# Designing a minibinder against the bacterial nucleoid-associated protein BDZ31_001260

Target sequence: MPQPNMQKMLKQVQRMQADMMAAQERLKDEVVEATAGGGMVTVKISGDLDVKSITIDPEAVDPEDVDMLQDTILVAVNEAIRSAQEMAERRLGSVTGGLGGPGGLGGLGLPGF

Starting binder: QGKGKKKKRKRRRKRRLKKVAKEIKKAMKKIKRLMKRFAKTGDIKEKIKLRSEIIKALSKLEKLLKEILKVEAQ

Computed backbone of the complex, before any changes:
């Protein structure tokens, strides 16, 4: 005879799996952009910190001033990283409340998420 | 089938239930440790890695829960 406690725990585990997998998919699929130099450089980066592209507007580049281009790329990349970290924190963002909440591990020994 | 065979099957089932329950407790302890680390770390790369580990550990716990429910239903 199955125990009702174990069936409830199984359903909770399956829900937690689905929630964690959905959060993972959102991070991989969500991309932020950062631009610098008035649009000279655009960097796209995912929420799991995978740089997807760097785009440079050739009409905005002075070929005699590589230092300015390098500085502009650095600014765009650093801003892209900052923005991706903020997005990832929002998507993972119920960290303190979701993992340890009343419906989580404490309730049936497994945290909600 | 006599009393001896029914008693032997009941003992074997009880021993299997005890073994699976022990593995469930072990899996739950691991998940608890991983989730504590997940909550404490401020490193987003570590959080992403820990989430993958938690997903794997939850899959193991799911299999164990399905097994104990199947054995109990017999």
């Amino acid at each position: 005879m199955p125990q009702p406690n174990m069936q409830k725990m199984l359903k909770q585990v399956q829900r937690m799996q689905a929630d964690m997998m959905a959060a993972q998919e959102r991070l991989k699929d969500e991309v932020v952009e950062a631009t610098a130099g008035g649009g000279m450089v655009t960097v796209k980066i995912s929420g799991d910190l995978d740089v997807k592209s760097i785009t440079i507007d050739p009409e905005a580049v002075d070929p005699e001033d590589v230092d300015m281009l390098q500085d502009t790329i650095l600014v765009a990349v650093n801003e892209a990283i900052r923005s991706a970290q903020e997005m990832a924190e929002r998507r993972l963002g119920s960290v303190t409340g979701g993992l340890g909440g009343p419906g989580g591990l404490g309730g049936l020994g497994l945290p909600g998420f | 089938q006599g009393k001896g065979k029914k008693k032997k099957r009941k003992r074997r089932r009880k021993r299997r239930l005890k073994k699976v329950a022990k593995e469930i407790k072990k899996a739950m302890k691991k998940i608890k440790r991983l989730m504590k680390r997940f909550a404490k770390t401020g490193d987003i790369k570590e959080k992403i890695k820990l989430r993958s580990e938690i997903i794997k550990a939850l899959s193991k716990l799911e299999k164990l829960l399905k097994e104990i429910l199947k054995v109990e239903a017999q």

All structures and binding effects described here come from computation, not from measurement.

## K25E

The starting binder is our first template, the best design so far on which each change is made. Its K25, in helix 1, has no steady contact with the target. Here is the call for K25E: predicted binding is flat. Glutamate finds no steady partner either, which may be why reversing the charge matters so little. The template stays.

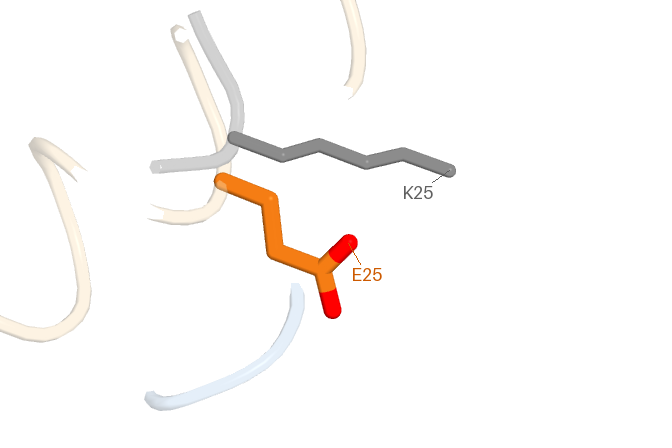
K25E has no target residue near enough to draw; close-ups show old side chains in gray, new ones in orange and target residues in blue. In every panel, a dashed line is a polar contact in that particular model; only those that persist from model to model count as bonds in the text.

## L65Q/A73M

In binder helix 2, L65 packs against the target's M9 and L10, while A73 has no steady contact. Let's talk about L65Q/A73M. It badly hurts predicted binding, and no reliable pose emerges. Putting a polar amide against a hydrophobic patch is the likelier cause, though the two changes are not separated. Both are dropped.

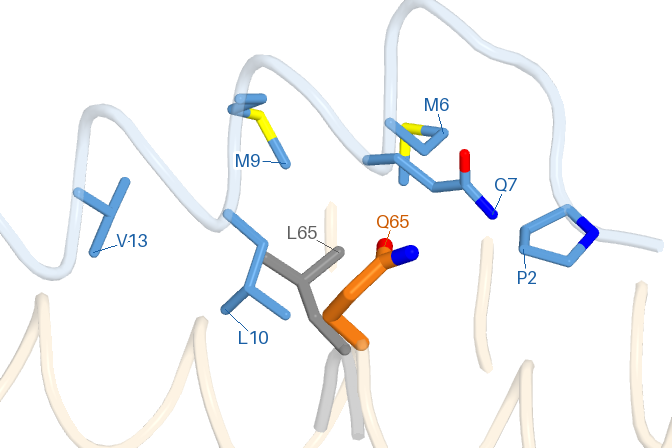
L65Q with the target's M6, M9, L10 and V13.

## L61F

L61, also in helix 2, rests on the target's V13. Assuming the binder acquires L61F, the complex is expected to be less stable. The ring keeps V13 and reaches the target's M9 and L105, but binder residues K47, R51 and L58 lose contacts. Its bulk may disturb how the helix sits, so extra local packing need not improve the whole interface. Leucine stays.

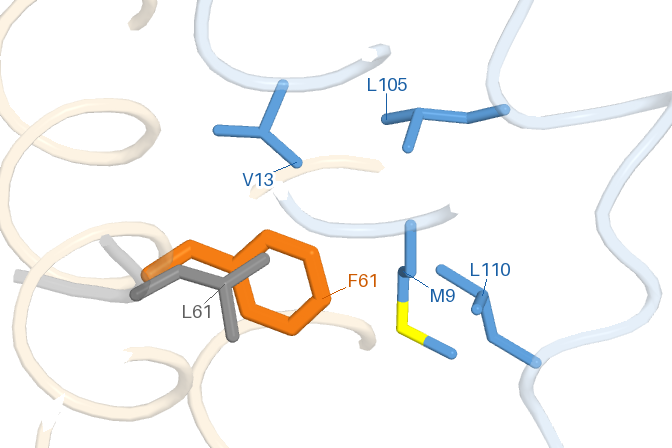
L61F with the target's M9, V13, L105 and L110.

## L58K

L58, midway along helix 2, packs against the target's V13, M16 and Q17. Here is the call for L58K: predicted binding is sharply down. The binder has no dependable pose, probably because burying a charge in this largely nonpolar site is costly. The change is discarded.

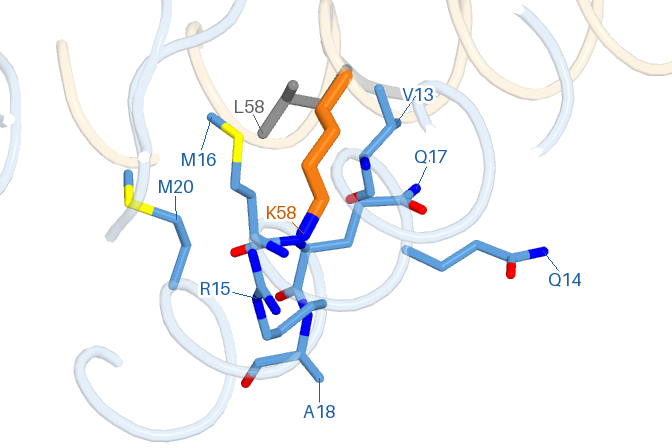
L58K laid onto the template's pose, with the target's V13, M16, Q17 and M20.

## F38Y

F38, late in helix 1, leans on the target's L92. Let's talk about F38Y. It helps predicted binding. Tyrosine packs against the target's V95 instead, and binder L65 gains target V13, although binder S59 and E62 lose hydrogen bonds to target Q17. A ring with a polar tip may suit the edge of a hydrophobic patch, but the contacts do not clearly explain the gain. This design becomes the template.

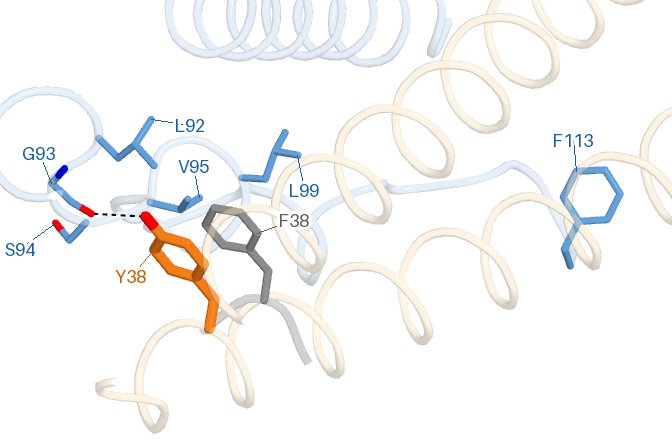
F38Y with the target's L92, V95 and L99.

## E72D

E72, near the end of helix 2, only grazes the target's P2 and Q3. Assuming the binder acquires E72D, the complex is predicted to be about as stable as before. Aspartate brushes the target's M1 and Q3, keeping the same charge at what seems a peripheral position. The template is unchanged.

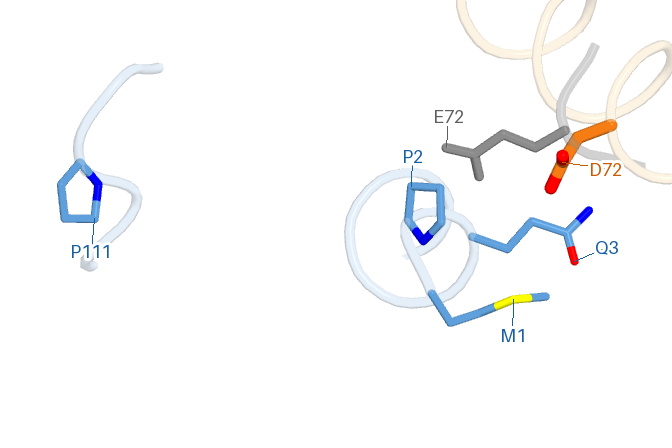
E72D with the target's M1, P2 and Q3.

## M28I/L58K

M28, in helix 1, touches the target's L105, and binder L58 still sits against target V13, M16 and Q17. Here is the call for M28I/L58K: computed binding is far down. No convincing pose is found. L58K did this alone on the earlier template, so we learn little about isoleucine at 28. Neither change is kept.

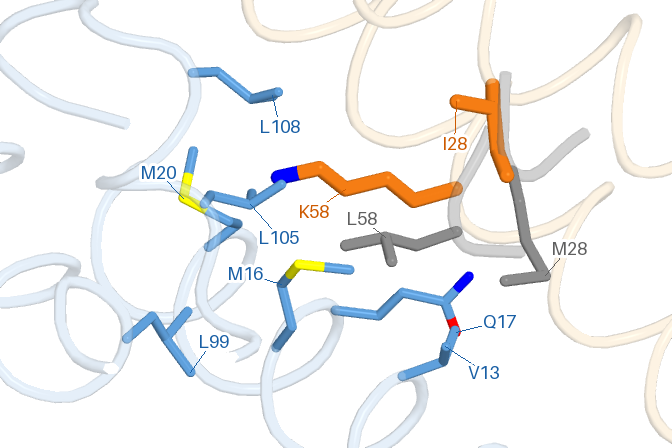
M28I/L58K with the target's V13, M16, Q17 and L105.

## I31V

I31, in helix 1, has no steady target contact. Let's talk about I31V. It leaves predicted binding essentially unchanged. Valine touches the target's L105, and binder K25 picks up target F113, but trading one branched hydrophobic residue for another apparently matters little here. Isoleucine remains.

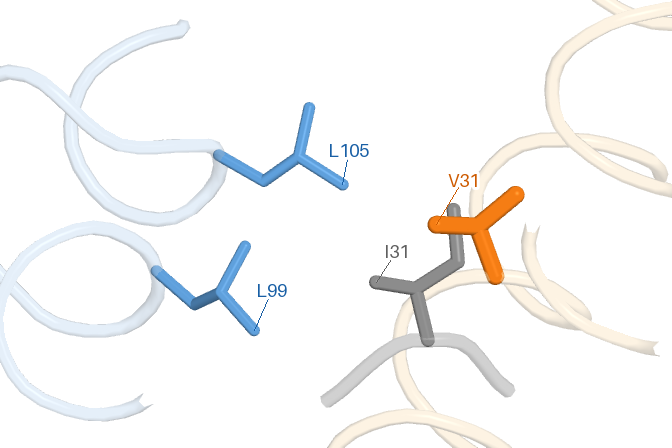
I31V with the target's L99 and L105.

## A21M/R51V

A21, in helix 1, touches the target's F113. R51, in helix 2, packs against the target's M20, Q24 and L92 and hydrogen-bonds to Q24. Assuming the binder acquires A21M/R51V, the modelled complex is more stable. The new methionine reaches the target's M6, while valine keeps target M20 and L92 but gives up the hydrogen bond. Binder Y38 also regains target L92. Valine may suit those nonpolar neighbors better than a charged arginine does, and methionine offers more reach, but neither can be credited alone. Both enter the template.

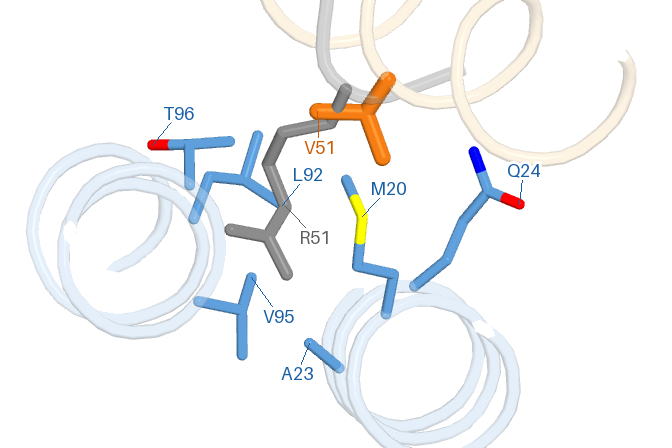
R51V with the target's M20, Q24, L92 and V95.

## M28L

Binder M28 now nestles against L105, L110 and F113 in the target's tail. Here is the call for M28L: predicted binding is about level. Leucine keeps L105 and F113 but misses L110, and binder L58 regains target V13. A similarly sized hydrophobic side chain seems to serve about as well. The template keeps methionine.

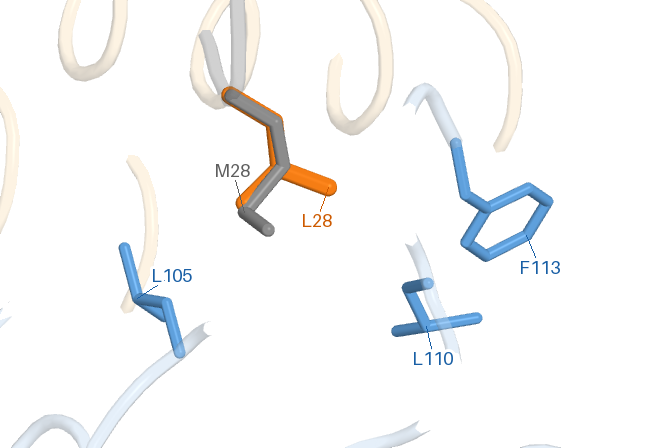
M28L with the target's L105, L110 and F113.

## E62W

E62, in helix 2, packs against the target's L10 and Q14 and hydrogen-bonds to Q14. Let's talk about E62W. It severely hurts predicted binding, leaving the binder without a trustworthy pose. Tryptophan cannot accept hydrogen bonds as a carboxylate does, and its large ring may crowd the target helix. Glutamate stays.

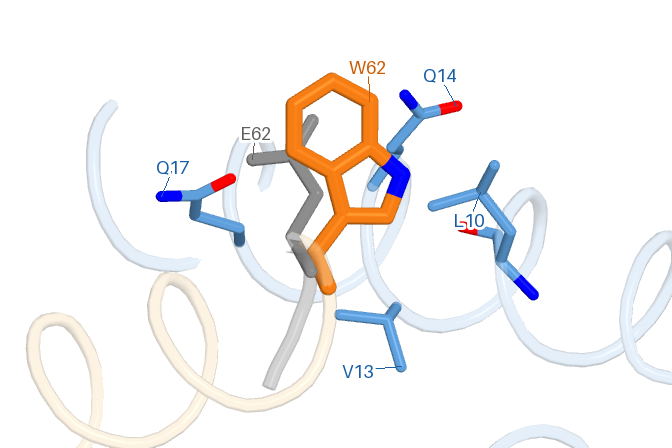
E62W laid onto the template's pose, with the target's L10, V13, Q14 and Q17.

## L65W

Binder L65 lies against the target's M9, L10 and V13. Assuming the binder acquires L65W, the complex is expected to be much less stable. The pose shifts, with tryptophan landing on the target's P2 and Q3. Some new contacts form, but binder M21 loses target M6, and binder M28 and I31 lose target L105. The ring is probably too large for leucine's place, so being hydrophobic is not enough. The change is dropped.

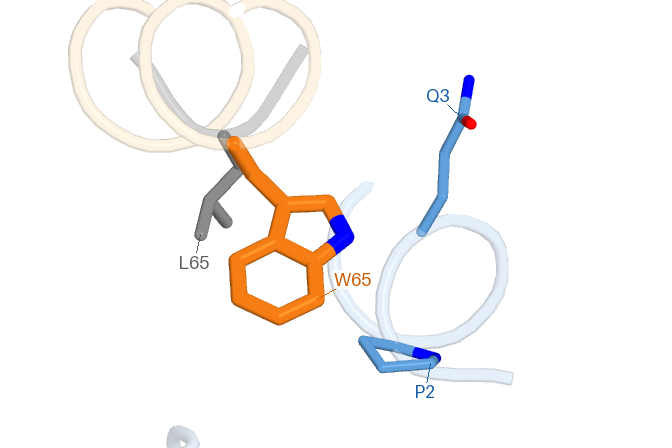
L65W with the target's P2 and Q3, and the old binder laid onto the new pose.

## K25E

On the current template, which carries F38Y/A21M/R51V, binder K25 has no steady target contact. Here is the call for K25E: predicted binding is up. E25 packs against the target's P111, and binder M21 moves from target M6 to P111 as well. Binder I24 and M28 gain target L110 and G112, respectively.

The target's tail seems to settle more fully along helix 1. No new salt bridge explains this, though glutamate might steady a helix crowded with lysines. The same change was neutral earlier, so its effect appears to depend on the rest of the binder. This design becomes the template.

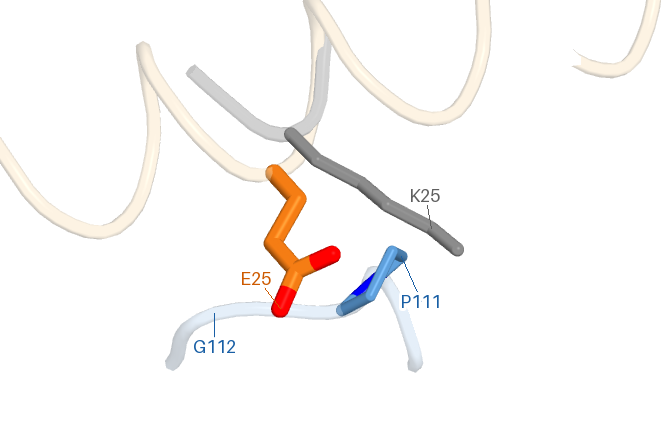
K25E with the target's P111 and G112.

## M35Y/L61Y

M35, in helix 1, contacts the target's L99, G100 and F113, and binder L61 rests on target V13. Let's talk about M35Y/L61Y. It greatly weakens predicted binding. The binder takes a different pose, in which Y35 keeps the old partners and adds target L105, while Y61 leaves V13 for target M6 and L108. Given L61F, a ring at 61 is a reasonable suspect, but Y35 may contribute. Neither is carried forward.

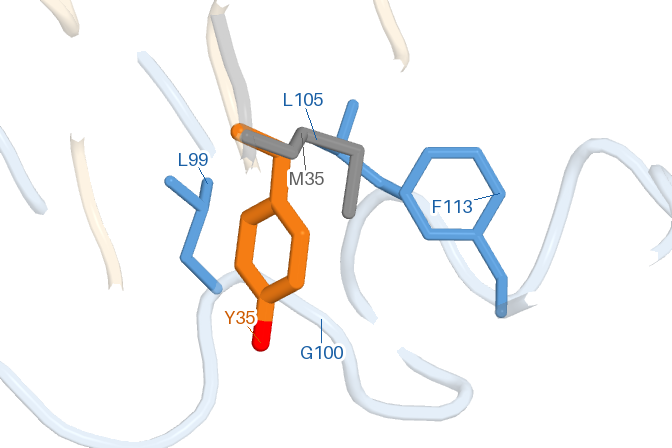
M35Y with the target's L99, G100, L105 and F113, and the old binder laid onto the new pose.

## L58M

Binder L58 now contacts the target's M16, Q17 and L105. Assuming the binder acquires L58M, the modelled complex is roughly as stable as before. Methionine keeps M16 and Q17 and trades L105 for target V13 and L99. Unlike lysine, it is uncharged, which probably lets it fit this nonpolar site. The template retains leucine.

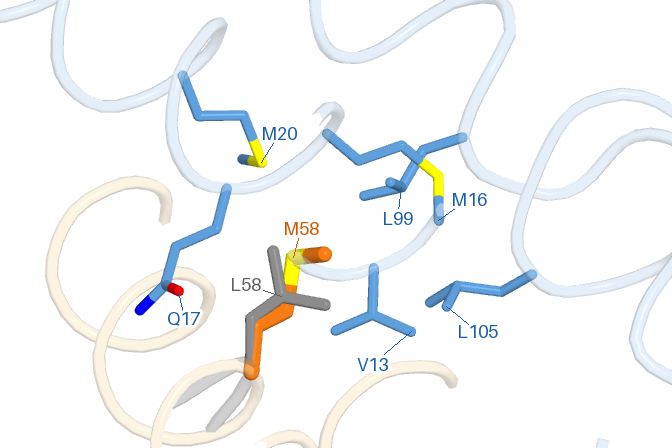
L58M with the target's V13, M16, Q17 and L99.

## M28D/L58F

Binder M28 packs against the target's L105, L110, G112 and F113, and binder L58 against target M16, Q17 and L105. Here is the call for M28D/L58F: predicted binding is steeply down. Phenylalanine keeps leucine's partners and adds target M20 and L99. Aspartate, however, only skims L105, and binder E25, K29 and K32 lose their contacts with the tail. A short, charged side chain probably cannot hold that hydrophobic cluster, though harm from F58 cannot be excluded. Both changes are discarded.

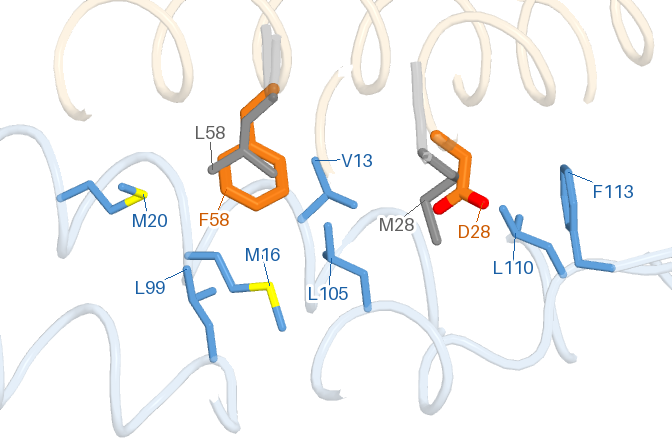
M28D/L58F with the target's M16, M20, L99, L105, L110 and F113.

## What this target wants from a binder

The best design carries A21M/K25E/F38Y/R51V. It is predicted to bind far better than the starting binder, and its interface is modelled with confidence.

Final binder: QGKGKKKKRKRRRKRRLKKVMKEIEKAMKKIKRLMKRYAKTGDIKEKIKLVSEIIKALSKLEKLLKEILKVEAQ

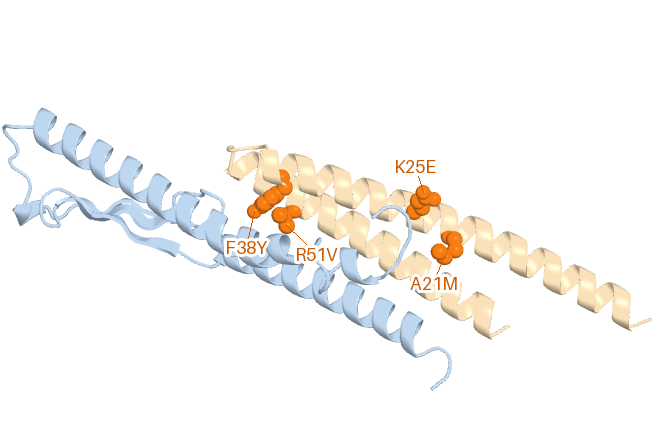
The final complex, with the target in pale blue, the binder in pale orange and side chains that differ from the start as orange spheres.

Along binder helix 2, the predictions favor moderately sized hydrophobic side chains facing the target's stripe of L10, V13, M16 and M20: leucine at 61 and 65, and leucine or methionine at 58. They also favor keeping binder E62, which hydrogen-bonds to target Q14, and adopting V51, tested only together with M21.

Along binder helix 1, they favor methionine or leucine at 28 against the target's hydrophobic tail, with M35 packing nearby. Tyrosine is preferred at 38, beside target L92, and glutamate at 25, beside target P111, once the other retained changes are present.

The predictions argue against lysine at 58 and large rings at 61, 62 and 65. Less certainly, because the evidence comes from paired changes, they also disfavor aspartate at 28 and glutamine at 65.